The target is a DUF4864 domain-containing protein from Alphaproteobacteria: MLHMRGSLQSFAGALFAAAFLLMQGPARAQDPTLAETRAIEALISSQIDAFRSDDSTRAYSFASPVLQRQFVNPETFMSMVKGGYQPVYRPKSVAFGRLREVKGNLVQEVFVVGPDGKDWTALYAVEQQPDGSWRISGCKLLDEPRVSA

The starting design is a helical minibinder of 73 residues: MTEEELRLEALKEAARILGRLIEKYGPDSPEVGMFAAAAAEVLEDPDIPAEDLIEALRSIEEFIEKNGWEFEE

Computed backbone of the complex, before any changes:
Amino acid sequence: MLHMRGSLQSFAGALFAAAFLLMQGPARAQDPTLAETRAIEALISSQIDAFRSDDSTRAYSFASPVLQRQFVNPETFMSMVKGGYQPVYRPKSVAFGRLREVKGNLVQEVFVVGPDGKDWTALYAVEQQPDGSWRISGCKLLDEPRVSA
Amino acid sequence: MTEEELRLEALKEAARILGRLIEKYGPDSPEVGMFAAAAAEVLEDPDIPAEDLIEALRSIEEFIEKNGWEFEE
């Protein structure tokens, strides 16, 4: 009779299930903490500062590893920014909006006035690294209607 | 393939990608501007091996298409 396996399987199964639950991590909470909000605003501000100094390496360093792999080098990343992200490359003004989860991504609204005076909303996707630091994983510009004065 | 042939094929690929982006987003879109500027940097950088050019161009296109998230809903 092979009854001894049941006890070992139950104990091993419980330990595995507990480890699995601990490894799942919680679903992203609906509301970021104040500390997280400040860290994300600092991240985005630092990248904009790197754009202002044309520091390609520094600007690139704020991108997530996945985003970095989509560009062969920091210079190609910077050229992309200059070519299509002028409002965040050289903003006249920057204001932070809501920080919320959208489809599993943490997204920071950033209201910018571009160098031509036009209003834009930049949606920054951000992700936390294993060491707790934040990185930018994407940015989408939404055209805001220009209200003539 | 020779280095020259690889560079010609990369130029053709850049043109094909640019054509798709123009049709989808319009010639004055940020998406077209992003690709045009980044592709020019890739194609003129002497430190990028010619055999890597097409993949580099396609990675830029992939980034542009991934940034098309929907946020209205």
């Amino acid at each position: 009779m092979l009854h001894m396996r049941g006890s070992l399987q139950s104990f091993a199964g419980a330990l595995f299930a507990a480890a699995f639950l601990l490894m799942q991590g919680p679903a992203r909470a609906q509301d970021p903490t104040l500390a997280e909000t400040r860290a994300i605003e600092a991240l985005i501000s630092s990248q904009i500062d790197a754009f202002r100094s044309d520091d390609s390496t520094r600007a690139y360093s704020f991108a997530s590893p996945v985003l970095q792999r989509q560009f062969v080098n920091p210079e190609t990343f910077m050229s992309m920014v200059k070519g299509g992200y002028q409002p965040v490359y050289r903003p006249k003004s920057v204001a932070f909006g809501r920080l919320r989860e959208v489809k599993g991504n943490l997204v920071q609204e950033v209201f910018v006035v571009g160098p031509d005076g036009k209003d834009w909303t930049a949606l920054y996707a951000v992700e936390q690294q294993p060491d707790g630091s934040w990185r930018i994983s994407g940015c989408k510009l939404l055209d805001e209607p220009r209200v003539s004065a | 393939m020779t280095e020259e042939e690889l560079r010609l094929e990369a130029l053709k690929e850049a043109a094909r990608i640019l054509g798709r982006l123009i049709e989808k987003y319009g010639p004055d879109s940020p998406e077209v501007g992003m690709f045009a500027a980044a592709a020019a940097e890739v194609l003129e950088d002497p430190d990028i091996p010619a055999e890597d050019l097409i993949e580099a161009l396609r990675s830029i296109e992939e980034f542009i298409e991934k940034n098309g998230w929907e946020f209205e809903e």

The binder's second helix lies against a helical stretch of the target around T76, M80 and G84. Its third helix meets target L67, Q70 and F71 and extends to strands bearing V107, L123, A125 and C139. The site is largely hydrophobic, with polar side chains and backbone groups available for hydrogen bonds. However plausible, all structures and binding effects described here are computed, not measured.

## Mutant 1: M34L

Binder M34, in helix 2, rests against target M80, G84 and Y85. Replacing it with leucine is expected to hurt binding.

L34 reaches only M80, and the binder shifts, its W69 trading target A125 for G138 and C139. Both side chains are hydrophobic, so leucine's branched shape may be the difficulty. The starting design is kept.

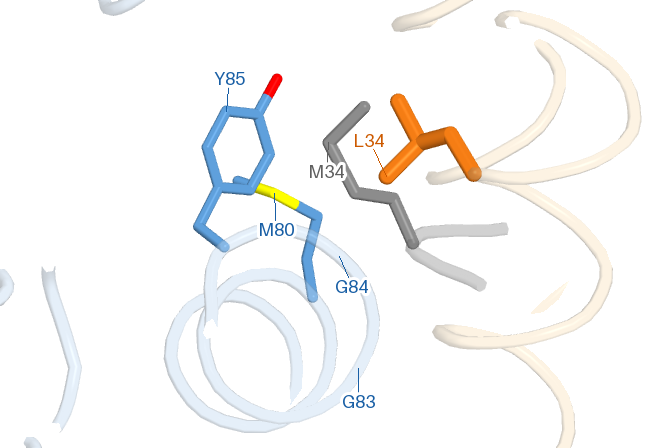
M34L beside target M80, G83, G84 and Y85, with the old side chain gray, the new one orange and target residues blue. Only one of the repeated predictions is pictured each time, with dashes for its possible hydrogen bonds; the discussion ignores those that don't recur across predictions.

## Mutant 2: N67L

In helix 3, binder N67 forms a hydrogen bond to the backbone of target C139. Leucine here is predicted to stabilize the complex.

The new side chain nestles among target L67, Y85, G138 and C139, while its backbone bonds to that of C139. The binder repositions, bringing its P30 against target Y85 and L141. Leucine probably suits these nonpolar surroundings better than an amide does. This becomes the best design so far.

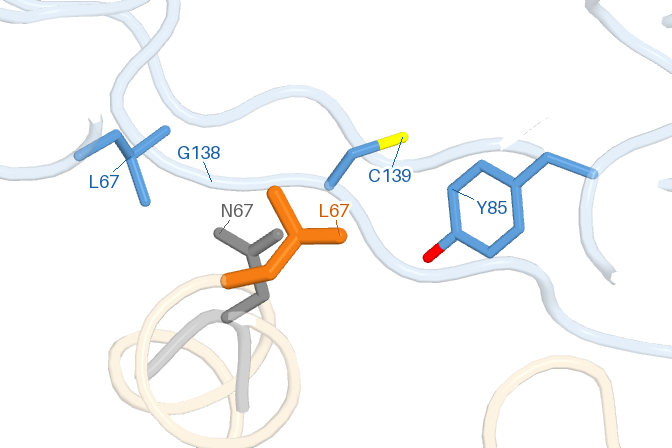
N67L with target L67, Y85, G138 and C139, the old binder superimposed on the new pose.

## Mutant 3: S59T

Binder S59, in helix 3, only grazes target Q70, F71 and V72. With threonine, the design is less likely to bind, by the model.

T59 makes firmer contact with target F71, so the contacts do not explain the setback. Threonine's lower preference for helices is one possible cause. Serine stays.

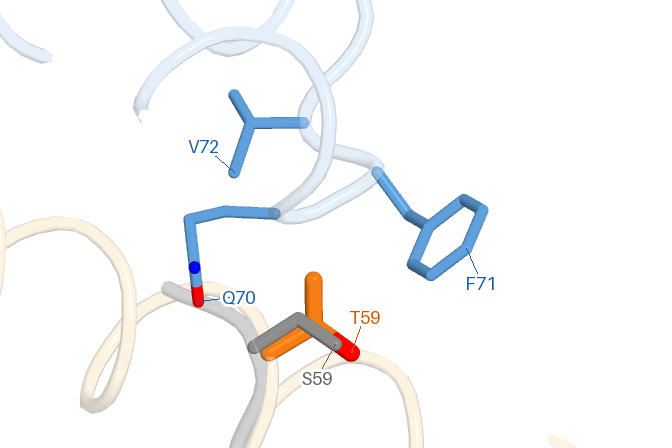
S59T near target Q70, F71 and V72.

## Mutant 4: L67M

Binder L67 touches target L67, Y85, G138 and C139 and shares a backbone hydrogen bond with C139. Methionine is predicted to diminish binding sharply.

M67 loses both that bond and the contact with target L67, and binder E70 loses its hydrogen bond to target S137. Hydrophobicity alone seems insufficient: compact, branched leucine may seat the backbone better than a longer, flexible chain. Leucine is retained.

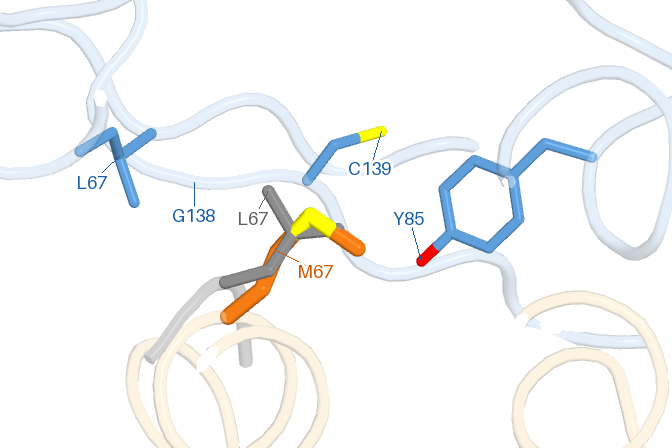
L67M among target L67, Y85, G138 and C139.

## Mutant 5: V42I+F71R+E73Q

Binder V42, in helix 2, brushes target T76. Binder F71, ending helix 3, covers target V107, L123, A125, G138, C139 and K140, and E73 in the tail forms a salt bridge with target K103. The mutant is expected to be a much weaker binder.

I42 sits against T76, but R71 and Q73 find no lasting partners, and the binder moves. Losing an aromatic ring from a hydrophobic patch and breaking a charge pair could both be costly, though their effects cannot be separated. None of the substitutions is kept.

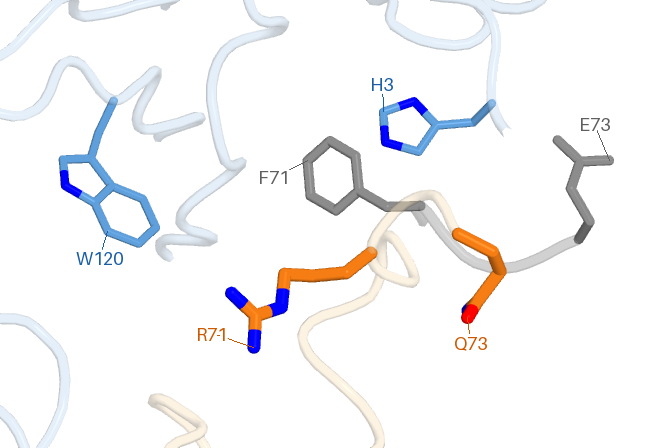
F71R+E73Q with target H3 and W120, the old binder superimposed on the new pose.

## Mutant 6: E31G+G33M+I60Y

In helix 2, binder E31 pairs with target K140, and G33 skims target G83 and G84. In helix 3, I60 touches target T76 and M80. Together, the substitutions are predicted to destabilize the complex severely.

No reliable bound arrangement emerges, so there are no new contacts to interpret. Removing a salt bridge while adding bulk at close approaches may be responsible. The N67L mutant remains the best design so far.

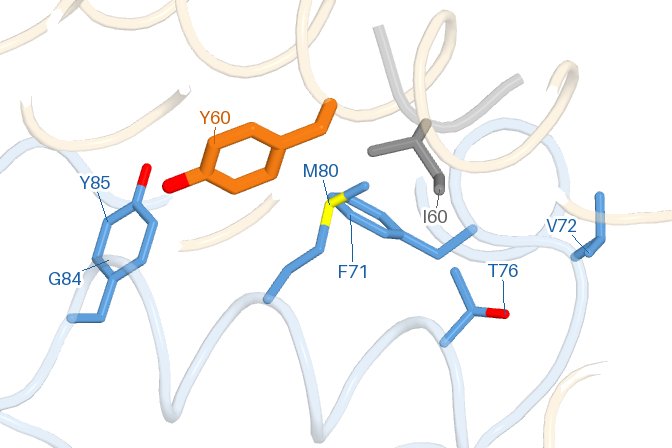
I60Y with target F71, V72, T76, M80, G84 and Y85.

## Mutant 7: F63Y

Binder F63, in helix 3, is surrounded by target Y60, L67, Q70, V72, F77 and M80. Tyrosine is predicted to boost binding greatly.

Y63 lies against target L67, Q70, F71 and G138 and forms hydrogen bonds to Y85 and the backbone of C139. Binder A38 also gains target F71, although P30 loses contacts and the E31 salt bridge breaks. The likely advantage is a ring that preserves hydrophobic packing while its hydroxyl satisfies nearby polar groups. F63Y is carried forward with N67L.

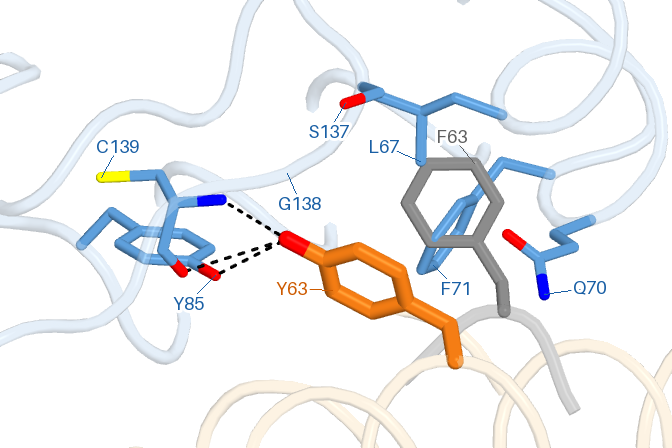
F63Y among target L67, Q70, F71, Y85, S137, G138 and C139.

## Mutant 8: M34G+A37G+I64F

Binder M34 contacts target M80, G84 and Y85, and nearby A37 lightly touches target S79 and G83. I64, in helix 3, has no stable target partner. This combination is expected to help binding.

The glycines make only glancing contact, while F64 meets target F71. Binder P30 regains target Y85 and L141, and E31 regains K140, though Y63 loses its bond to Y85 and binder E41 and L67 also lose hydrogen bonds. A flatter helix 2 may fit well alongside the added ring, but no substitution can be credited alone. All three join the best design so far.

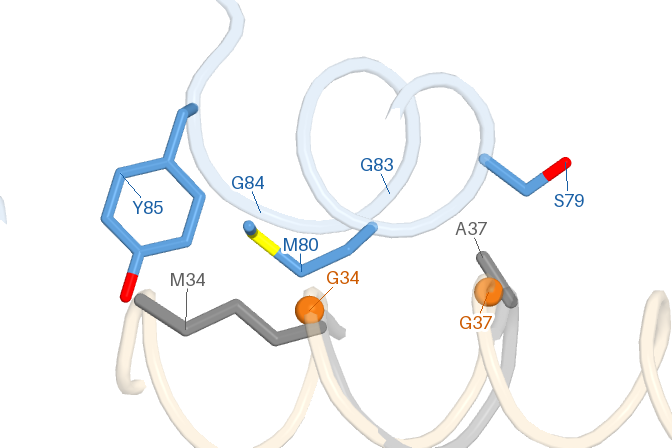
M34G+A37G facing target S79, M80, G83, G84 and Y85.

## Mutant 9: E41R

Binder E41, in helix 2, lies along target E75, T76 and S79. Arginine leaves predicted binding essentially unchanged.

R41 touches the same residues, with no salt bridge to E75. The position may use the length of a side chain more than its charge. Glutamate stays.

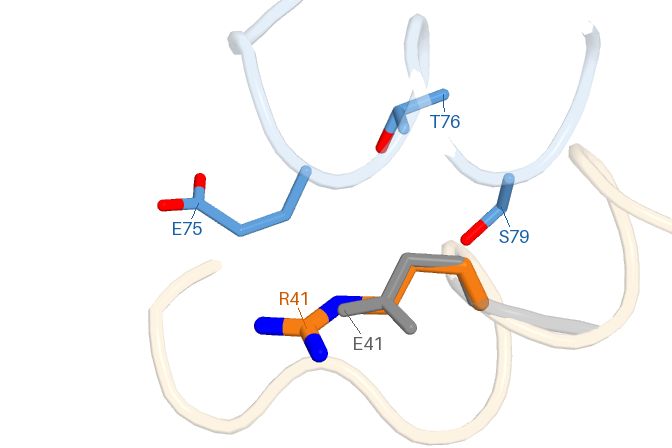
E41R beside target E75, T76 and S79.

## Mutant 10: K24N

Binder K24, in helix 1, makes no persistent contact with the target. Asparagine is expected neither to help nor to hurt.

N24 is equally uninvolved, probably because this position lies outside the interface. The substitution is not adopted.

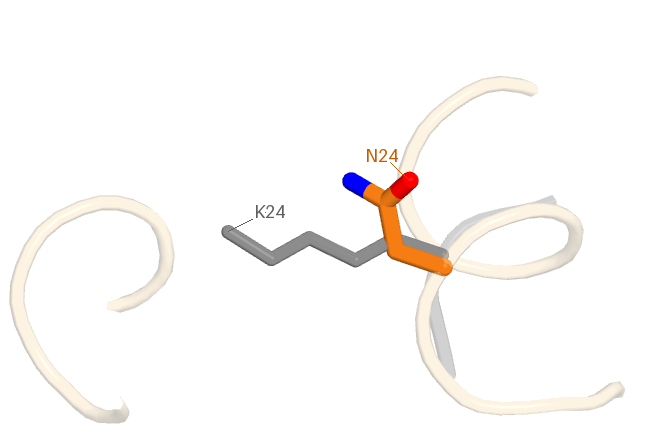
K24N, with no target residue near enough to draw.

## Mutant 11: G33Q+G34F+W69Y

Binder G33 and G34 both skim target G83 and G84, with G34 also near M80 and Y85. W69, in helix 3, brushes target K103. By the model, this mutant is far less likely to bind.

It cannot be placed on the target with confidence. Large side chains at 33 and 34 may hold helix 2 away from the surface, although W69Y could contribute too. All three substitutions are dropped.

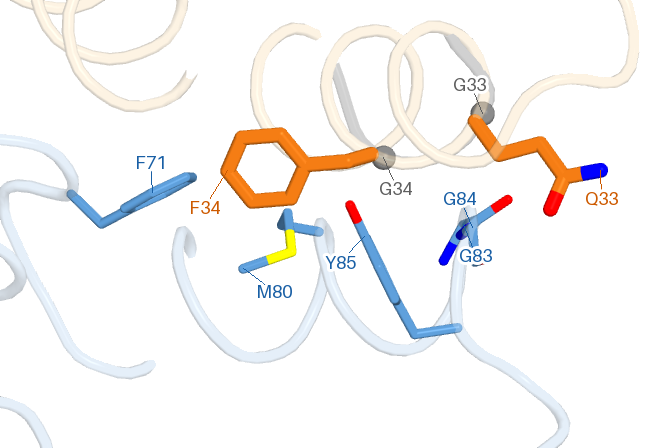
G33Q+G34F with target F71, M80, G83, G84 and Y85, the mutant superimposed on the earlier design's pose.

## Mutant 12: K66F

Binder K66 sits in helix 3 without a regular target partner. The phenylalanine mutant is expected to bind about as well as the best design so far.

F66 finds no partner either, suggesting that an extra ring offers little at this position. Elsewhere, binder L67 gains target G138 while F64 loses target F71. Lysine is kept.

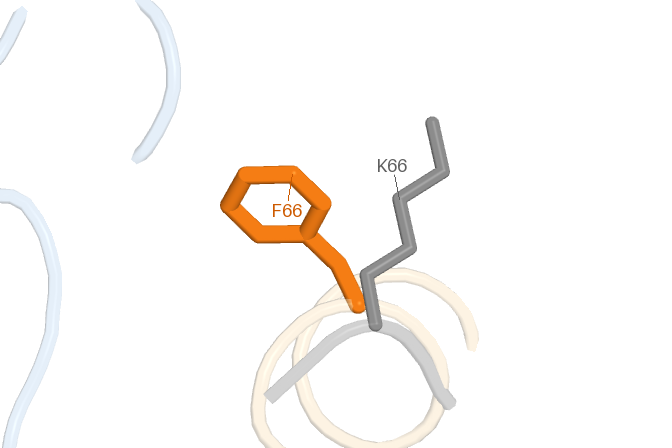
K66F, with no target residue within drawing range.

## Mutant 13: G34M+G37A+E70F

Binder G34 grazes target M80, G83, G84 and Y85, G37 grazes S79 and M80, and E70 in helix 3 rests on target A125. Restoring methionine and alanine while adding phenylalanine is predicted to diminish binding greatly.

M34 touches G84 and Y85, A37 just reaches G83, and F70 meets N105 and A125. However, the binder shifts: its P30 leaves target L141, and both A38 and F64 leave target F71. Renewed bulk on helix 2 may disturb the fit, but E70F could also be responsible. The best design so far stands.

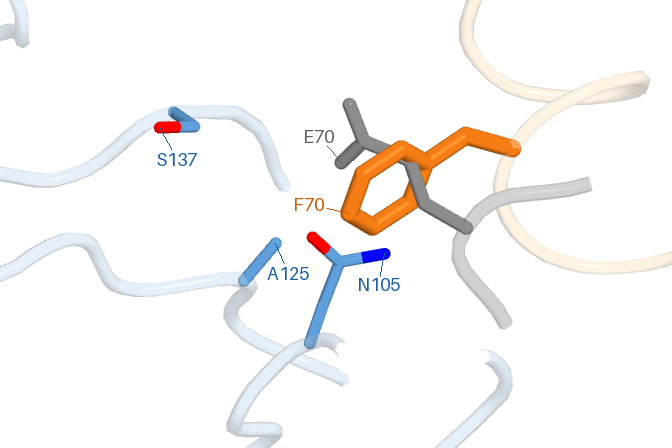
E70F near target N105, A125 and S137.

## Mutant 14: I60L

Binder I60 touches target F71 and shares a backbone hydrogen bond with target Q70. Leucine is predicted neither to stabilize nor to destabilize the complex.

L60 keeps the F71 contact without the bond, suggesting that an aliphatic side chain of this size is enough. Isoleucine remains.

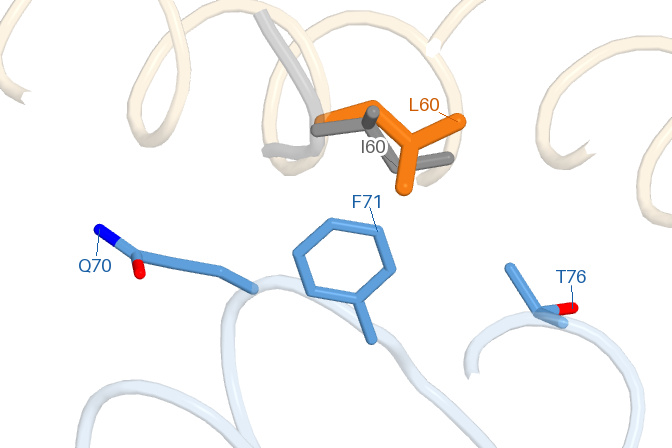
I60L beside target Q70, F71 and T76.

## Mutant 15: E62T

Binder E62, in helix 3, has only marginal contact with target Q70. With threonine, the design is about as likely to bind, by the model.

T62 touches Q70 just as lightly, so neither side chain seems to contribute much. The substitution is set aside.

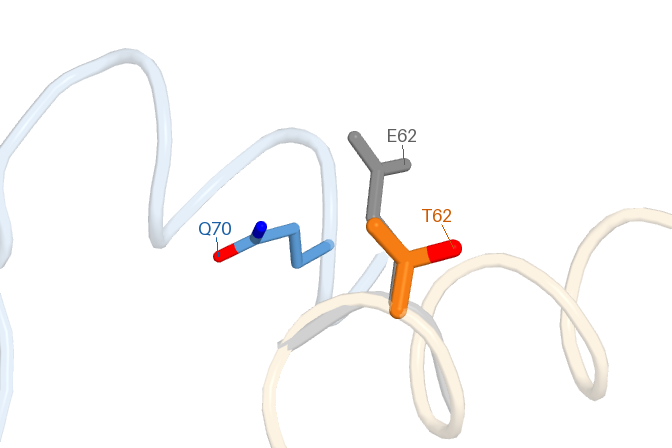
E62T next to target Q70.

## Mutant 16: E72V

Binder E72, in the tail, leans on target K103. Valine is expected to make little difference to binding.

V72 forms a hydrogen bond to K103 through its backbone. A flexible tail can probably exchange one modest contact for another. Glutamate is retained.

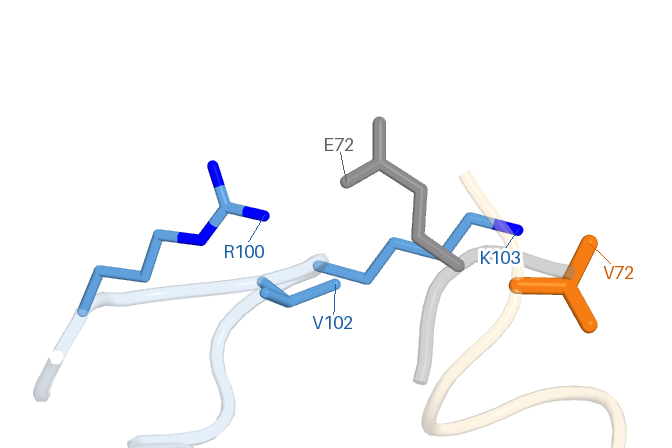
E72V near target R100, V102 and K103.

## What this target wants

The best design overall is mutant 8, which carries M34G+A37G+F63Y+I64F+N67L and is expected to be a much stronger binder than the start, with a confidently predicted interface.

Its sequence is: MTEEELRLEALKEAARILGRLIEKYGPDSPEVGGFAGAAAEVLEDPDIPAEDLIEALRSIEEYFEKLGWEFEE

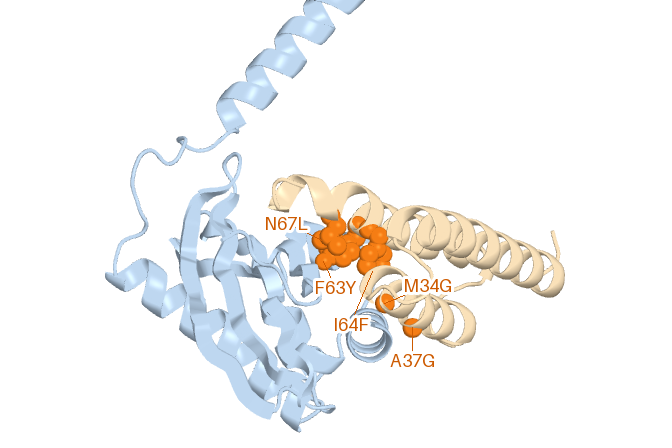
The final complex, with the target pale blue, the binder pale orange and side chains that differ from the start as orange spheres.

The predictions favor a third helix that combines hydrophobic packing with hydrogen bonding. The clearest evidence is for tyrosine at binder position 63, with its ring against target L67, Q70 and F71 and a bond to the C139 backbone. At binder position 67, leucine is favored over asparagine and methionine, although it is not a main contact in the final complex. Position 60 accepts isoleucine or leucine against target F71. Binder F64 meets that same ring and binder F71 covers the strands around V107, L123 and A125, but both positions were tested only in combinations.

On helix 2, the favored design places P30 against target Y85 and L141, acidic E31 opposite K140, and small A38 against F71 and M80. Glycines at 34 and 37 are favored together with F64. The substitutions tried at binder positions 24, 41, 62, 66 and 72 make little predicted difference.

The predictions argue against leucine at binder position 34, threonine at 59 and methionine at 67. With less certainty, since these changes came in groups, they also discourage bulk at 33 and 34, aromatic rings at 60 and 70, arginine at 71, and removing the acidic side chains at 31 and 73.